Engineer: The target is response regulator rcp1 from Alteromonadales.

Target sequence: MVHHHDLIKQLHSVNYILVADDDFDDQELIRDAFEDNGVMEAKLQFVSDGVELIEKLNSTELLPSLIILDLNMPRKSGKDVLAEMRGAANLKHIPVIMFSTSDSELDIKQCYLLGANSYMTKPSQYHELVDSMKSLLSFWLGTAKLVID

Starting binder sequence: SRERRAEIRRKLESLRAAIRRAAREADGPGSEAARLARDSEREIGRHLRRLDRARGPEAFAVAFEGFISAAKELKWRLLVVLKDLELRRRRRQ

Predicted complex (target, then binder):
């Protein structure tokens, strides 16, 4: 199990976690769930659709070390974002974790074929959301090695 | 503290907005969304009374943590129900 102080050390090494979700209320509670796990607000950034996400990734700003990506977003879907990222040499190394209300086998398979690193379903209870963020952080910041641009 | 009371106000306002949405979107007073909206208002009301009755900083801190935790749980449950309702309505079209 990753201890709280170990997580803080790993967070210092990453640029930030980017969350793409079109629902402002979902964003607020996802932020709360990360903060309940000790992730500081400065290490979290949010975008509200796939076009905004791609524009951010193509900007001069620092790239995120990890992306949490909703499937159903306006203007550009999560699947379209994922495909675009995996086709771009400067973006294809960034881990993408799908985080969606859909538990459909087709959606899961399609996202993995498009190059998602994992697929997580949005849970029904908030304490499960907190646990989901803890698991994500434990693996991606504790165990996995990330490319820090 | 002043910061904690400001957070209570923000969380309460946010939760009550979700409660109103659920009540407004519900398929009638017996529906899951309507029941959850009523149950959520009752539960957060109990937490507000605990905050009002808390004596001293330690009792207030316990009541505060209970309120914040409940507000987050209730709001997320309301959001899940609202998304489920939206999905079912799209399938009927």
């Amino acid at each position: 199990m990753v201890h709280h102080h170990d997580l803080i050390k790993q967070l210092h090494s990453v640029n930030y976690i980017l969350v793409a979700d079109d629902d402002f209320d979902d964003q607020e509670l996802i932020r709360d769930a990360f903060e309940d796990n000790g992730v500081m607000e400065a290490k979290l950034q949010f975008v509200s659709d796939g076009v905004e996400l791609i524009e951010k990734l193509n900007s001069t700003e620092l790239l995120p070390s990890l992306i949490i990506l909703d499937l159903n977003m306006p203007r550009k879907s999560g699947k379209d974002v994922l495909a675009e990222m995996r086709g771009a040499a400067n973006l294809k190394h960034i881990p993408v974790i799908m985080f969606s209300t859909s538990d459909s086998e087709l959606d899961i398979k399609q996202c993995y074929l498009l190059g998602a690193n994992s697929y997580m379903t949005k849970p029904s209870q908030y304490h499960e959301l907190v646990d989901s963020m803890k698991s994500l952080l434990s693996f991606w910041l504790g165990t996995a090695k990330l490319v820090i641009d | 503290s002043r910061e904690r009371r400001a957070e209570i106000r923000r969380k309460l306002e946010s939760l009550r907005a979700a409660i109103r949405r659920a009540a407004r979107e519900a398929d009638g007073p017996g529906s899951e969304a309507a029941r959850l909206a009523r149950d959520s208002e009752r539960e957060i009301g109990r937490h507000l009374r605990r905050l009002d009755r808390a004596r001293g900083p330690e009792a207030f801190a316990v009541a505060f943590e209970g309120f914040i935790s409940a507000a987050k749980e209730l709001k997320w449950r309301l959001l899940v129900v609202l998304k489920d309702l939206e999905l079912r309505r799209r399938r009927r079209q």

Analyst: Every structure and change in binding discussed here is a computed prediction, not a measurement.

Engineer: What happens with the binder swaps E to K at position 7 and K to S at position 83?

Analyst: Predicted binding is about the same, so the starting design remains the baseline. Position 7, in helix 1, has no steady target contact either way. In helix 3, K83 gives up salt bridges to target D23 and D26, and the serine hydrogen bonds to target T101. That bond, plus less repulsion from target K122, may offset the loss.

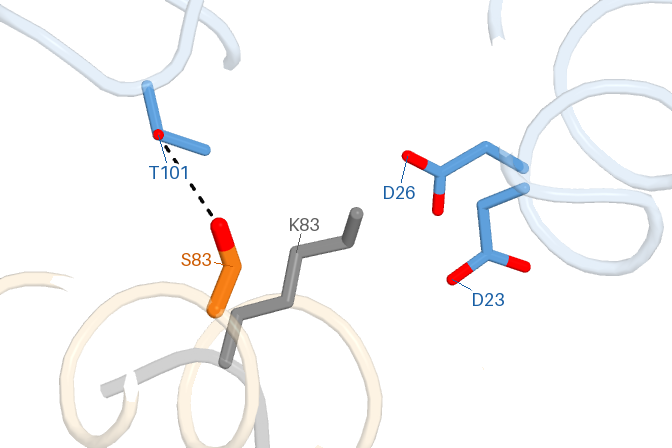
K to S at position 83 is shown near target D23, D26 and T101, with the old side chain gray, the new one orange and target residues blue. Throughout, dashed lines are the polar contacts of just the one model drawn; the text goes by what most predictions agree on, which may be fewer bonds.

Engineer: How about R to D at position 21 with L to H at position 79?

Analyst: That mutant ranks far worse. Position 21, in helix 1, makes no lasting contact before or after. In helix 3, L79 rests against target D25, whereas histidine meets target D23 and hydrogen bonds to D26, and binder K83 stops packing against D23. The rearrangement may be costly, as may added negative charge near an acidic target, but the swaps aren't separated.

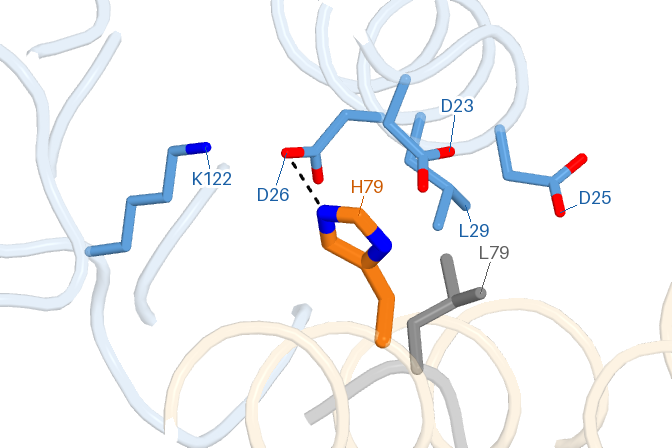
L to H at position 79 is shown with target D23, D25 and D26.

Engineer: And K to L at position 75 with L to P at position 79?

Analyst: The pair is predicted to destabilize the complex greatly. Binder K75, in helix 3, normally forms salt bridges with target D25 and E28, and this mutant cannot be placed reliably. Leucine removes the charge and proline tends to break helices, so either could be responsible.

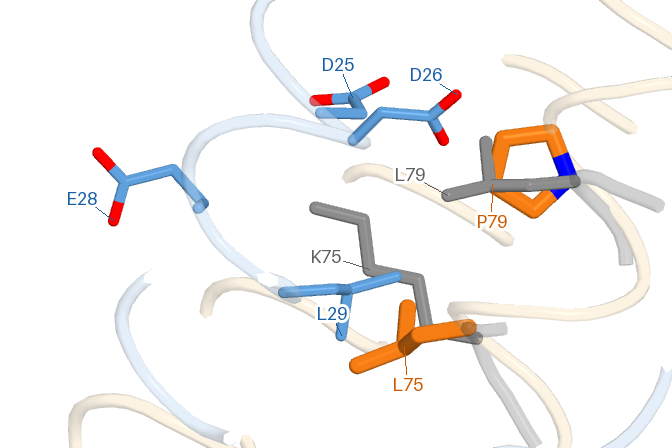
K to L at position 75 and L to P at position 79 appear with target D25, E28 and L29.

Engineer: What about A to L at position 23 with R to F at position 91?

Analyst: Predicted affinity is higher, and both swaps enter the baseline. Neither position 23 in helix 1 nor position 91 in helix 3 touches the target consistently, before or after. Binder K83 loses its packing against target D23 but keeps the salt bridge. The contacts don't explain the gain.

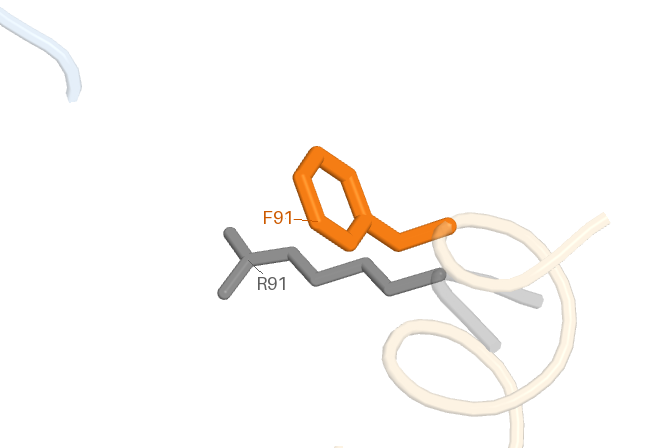
R to F at position 91 is shown, with no target residue near enough to draw.

Engineer: From there, what do E to S at position 73 and W to L at position 76 do?

Analyst: The calculation strongly disfavors them. Both sit in helix 3, where E73 hydrogen bonds to the backbone of target Y126 and H127, and W76 nestles among target L29, Y126, L129 and their neighbors. The mutant has no dependable binding arrangement, plausibly because the smaller side chains cannot span those distances.

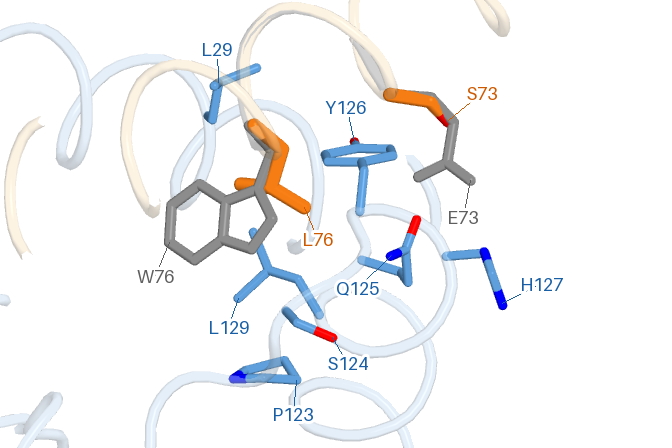
E to S at position 73 and W to L at position 76 are overlaid on the baseline pose near target L29, Y126 and H127.

Engineer: And W to I at position 76, alone?

Analyst: Predicted binding is much weaker. Isoleucine still touches target L29, Q125 and Y126 and adds S124, but loses D26, K122, L129 and the hydrogen bond to the P123 backbone. Binder K72, E73 and R77 also lose some packing. This site seems to need tryptophan's broad ring and its NH donor, and isoleucine offers neither.

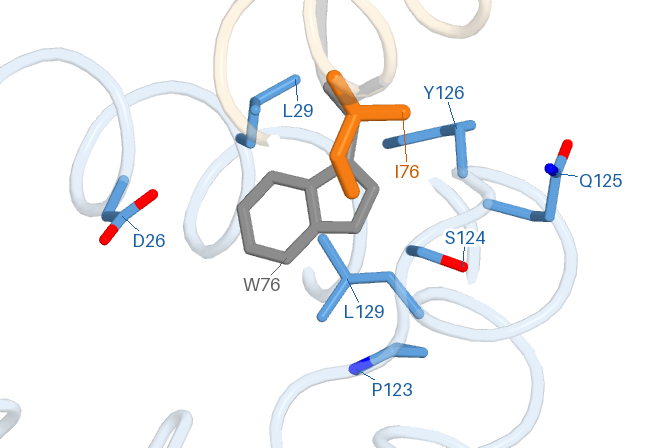
W to I at position 76 is shown among target L29, P123, Y126 and L129.

Engineer: How does L to M at position 79 fare with L to V at position 87?

Analyst: It ranks worse than the baseline. Methionine lies against target D25 just as leucine does. Farther along helix 3, L87 grazes target T101, while valine has no steady contact. Such small differences leave the drop largely unexplained.

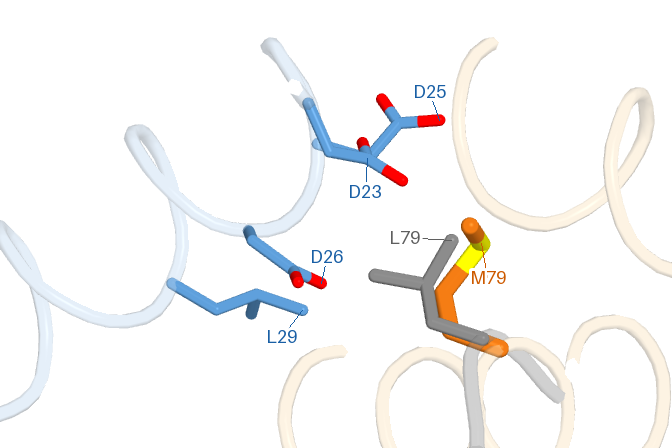
L to M at position 79 appears beside target D23, D25 and D26.

Engineer: What of K to S at position 72 with E to D at position 73?

Analyst: Predicted affinity is far lower. Binder K72, in helix 3, normally lies along target L29, D32 and Y126 and pairs with D36. The mutant's placement is uncertain, but serine cannot form that salt bridge, and aspartate may be too short for the hydrogen bonds of binder E73.

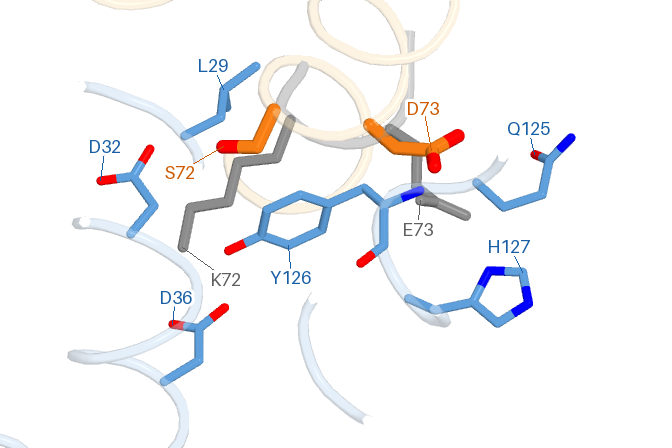
K to S at position 72 and E to D at position 73 are overlaid on the baseline pose near target D36, Y126 and H127.

Engineer: Suppose the swaps are R to H at position 77 and K to P at position 83?

Analyst: They are heavily disfavored. In helix 3, R77 leans on target Q125, while histidine hydrogen bonds to Q125 and the S124 backbone. Proline loses the lysine's contacts with target D23 and T101. Elsewhere, binder R21 gains a salt bridge to target D23, and binder K11 loses one to target E28. Proline may distort the helix and shift the interface, though histidine could contribute.

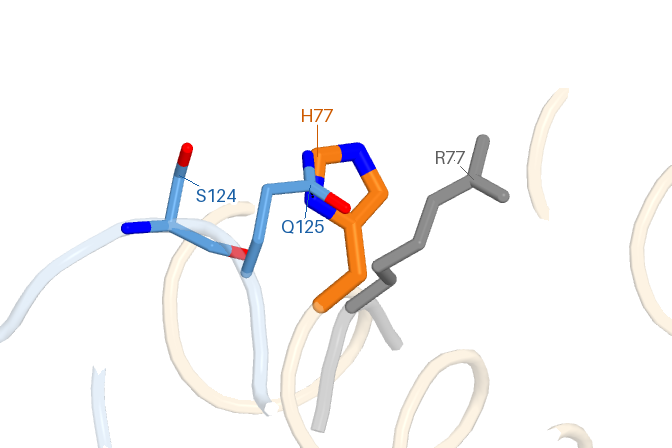
R to H at position 77 is shown with target S124 and Q125.

Engineer: What does E to R at position 73 do?

Analyst: It ranks far worse. The binder docks differently, with arginine against target D23 and the glutamate's hydrogen bonds to target Y126 and H127 gone. Backbone NH groups near the start of a helix suit a negatively charged acceptor, which probably makes arginine a poor match there.

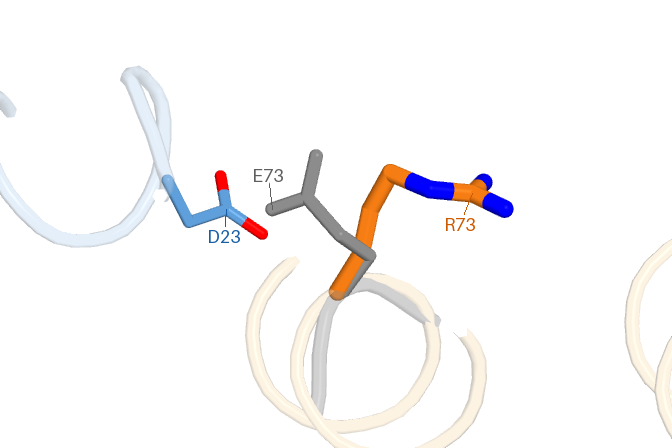
E to R at position 73 appears near target D23, with the old binder overlaid on the new pose.

Engineer: And V to H at position 80?

Analyst: Predicted affinity is essentially unchanged, and the baseline keeps valine. Both side chains reach from helix 3 to touch target S124, suggesting there is room for a larger residue but no reward for size alone.

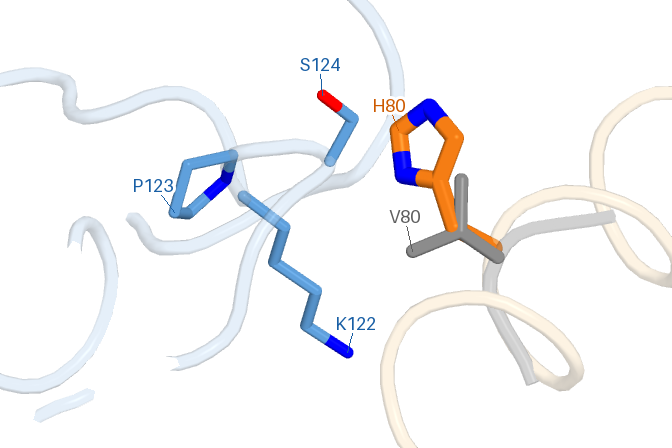
V to H at position 80 is shown beside target K122, P123 and S124.

Engineer: What about K to F at position 75?

Analyst: This swap is predicted to destabilize the complex severely, and no reliable docking emerges. Phenylalanine might mimic the lysine's packing against target L29, but cannot replace its salt bridges to D25 and E28. The charge appears to matter.

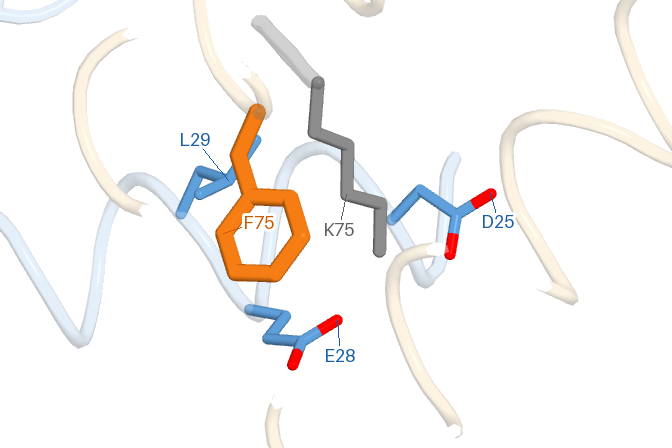
K to F at position 75 is overlaid on the baseline pose near target D25, E28 and L29.

Engineer: How does K to I at position 11 come out?

Analyst: Predicted binding is far weaker. From helix 1, K11 pairs with target E28 and D32, while isoleucine makes no persistent contact. Binder S14 also loses its hydrogen bond to target E28. A new salt bridge from binder K83 to target D22 apparently cannot make up for releasing helix 1 from this acidic patch.

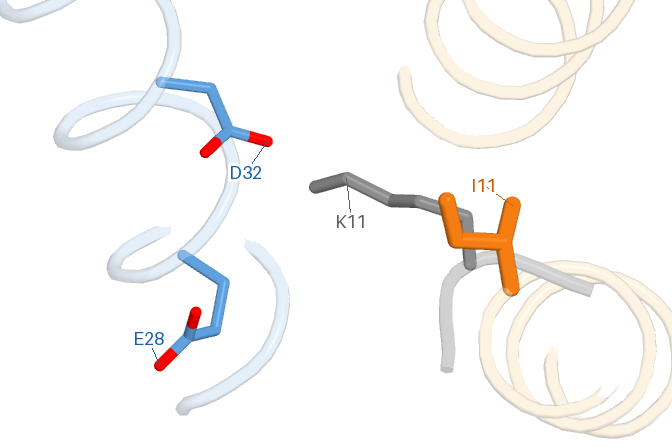
K to I at position 11 is shown with target E28 and D32.

Engineer: And K to Y at position 72 with L to H at position 79?

Analyst: The mutant ranks much worse, and its position on the target is unresolved. Tyrosine cannot supply the lysine's charge for target D36. However, histidine at 79 also appears in an earlier disfavored pair, so the blame can't be assigned.

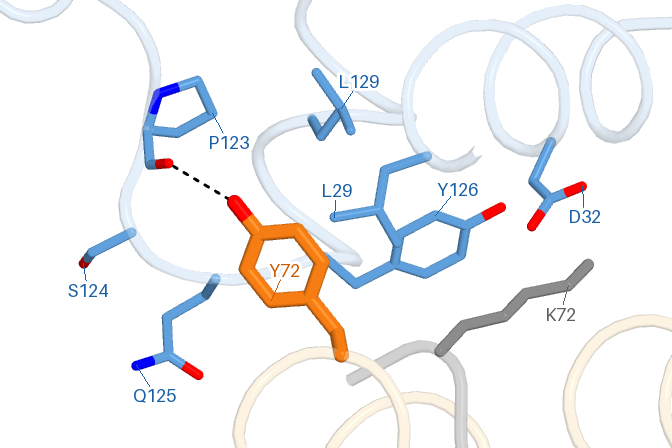
K to Y at position 72 appears with target L29, D32 and Y126.

Engineer: What happens with R to W at position 21 and K to Y at position 75?

Analyst: Predicted affinity falls sharply, with no trustworthy pose to inspect. Binder R21 has no steady contact in the baseline, so losing the lysine's bridges to target D25 and E28 is the likelier cause. That would agree with the result for phenylalanine at 75.

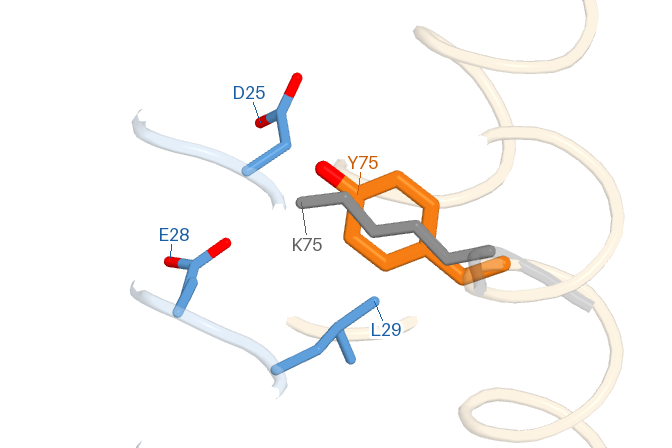
K to Y at position 75 is shown with target D25, E28 and L29.

Engineer: How about K to E at position 72 with R to K at position 77?

Analyst: The calculation strongly disfavors this pair and cannot place the binder with confidence. In the baseline arrangement, glutamate would face target D32 and D36, probably turning attraction into repulsion. Lysine at 77 preserves the charge beside target Q125, but its own effect is unknown.

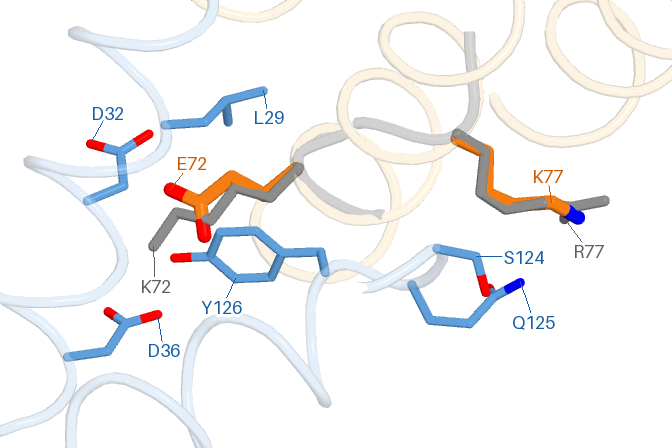
K to E at position 72 and R to K at position 77 are overlaid on the baseline pose near target D32, D36 and Q125.

Engineer: And E to P at position 73?

Analyst: Much weaker binding is predicted, with no settled orientation. Proline lacks the carboxylate that engages target Y126 and H127, and it may also kink helix 3.

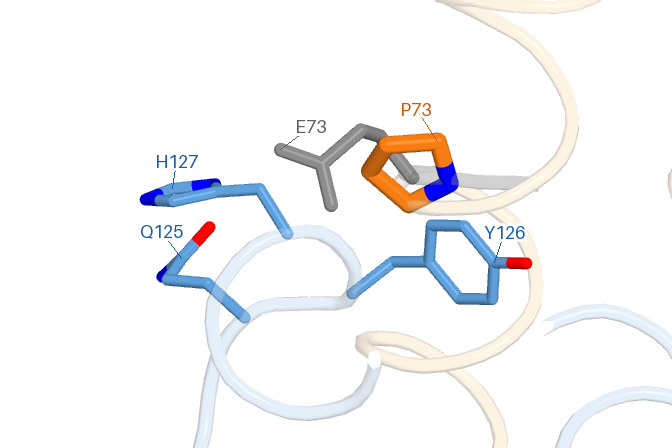
E to P at position 73 is overlaid on the baseline pose near target Q125, Y126 and H127.

Engineer: What does V to R at position 80 do?

Analyst: It is predicted to stabilize the complex, and it joins the baseline. Valine's contact with target S124 gives way to a salt bridge with target D26. This seems to outweigh both the nearby positive charge of target K122 and binder K83 losing touch with target T101. Since histidine makes little difference here, arginine's reach and charge are the likely reasons.

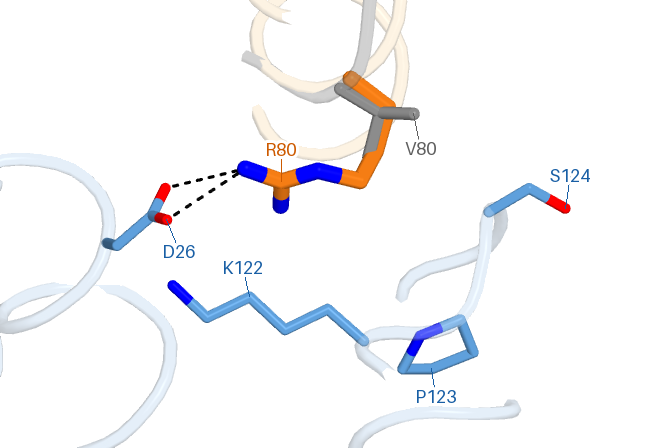
V to R at position 80 is shown with target D26, K122 and S124.

Engineer: Which design ranks best overall?

Analyst: The one carrying A to L at position 23, V to R at position 80 and R to F at position 91. It ranks far better than the start, and its interface is predicted with confidence.

Final binder sequence: SRERRAEIRRKLESLRAAIRRALREADGPGSEAARLARDSEREIGRHLRRLDRARGPEAFAVAFEGFISAAKELKWRLLRVLKDLELRRRFRQ

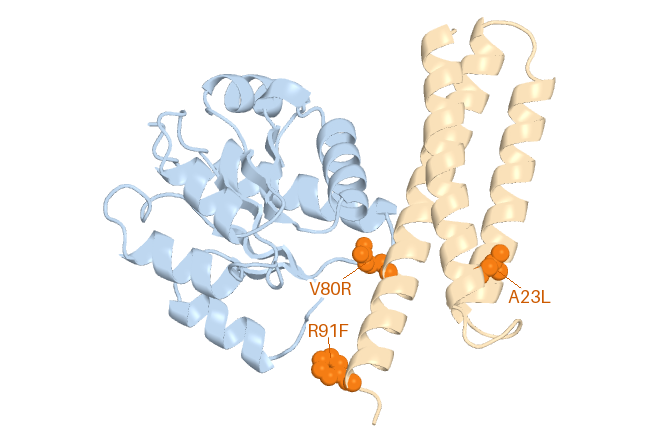
The whole final complex is shown with the target pale blue, the binder pale orange and side chains that differ from the start as orange spheres.

Engineer: So what does this target want from a binder?

Analyst: The predictions favor long, positive side chains along its acidic helix. Binder K11 pairs with target E28 and D32, binder K72 with target D36, binder K75 with target D25 and E28, and binder R80 with target D26. They also favor tryptophan at binder position 76, packed among target L29, Y126 and L129, and glutamate at 73, accepting hydrogen bonds from the backbone of target Y126 and H127. Binder K83 appears more negotiable, and binder L23 and F91 help as a pair for reasons the contacts don't reveal.

The calculation argues against replacing the key lysines with hydrophobic or acidic residues, shrinking the tryptophan, or putting proline in helix 3, though some of that evidence comes from paired swaps. Positive charge is favored where it meets an acidic partner, but even on this acidic target, binder position 73 is best left negative.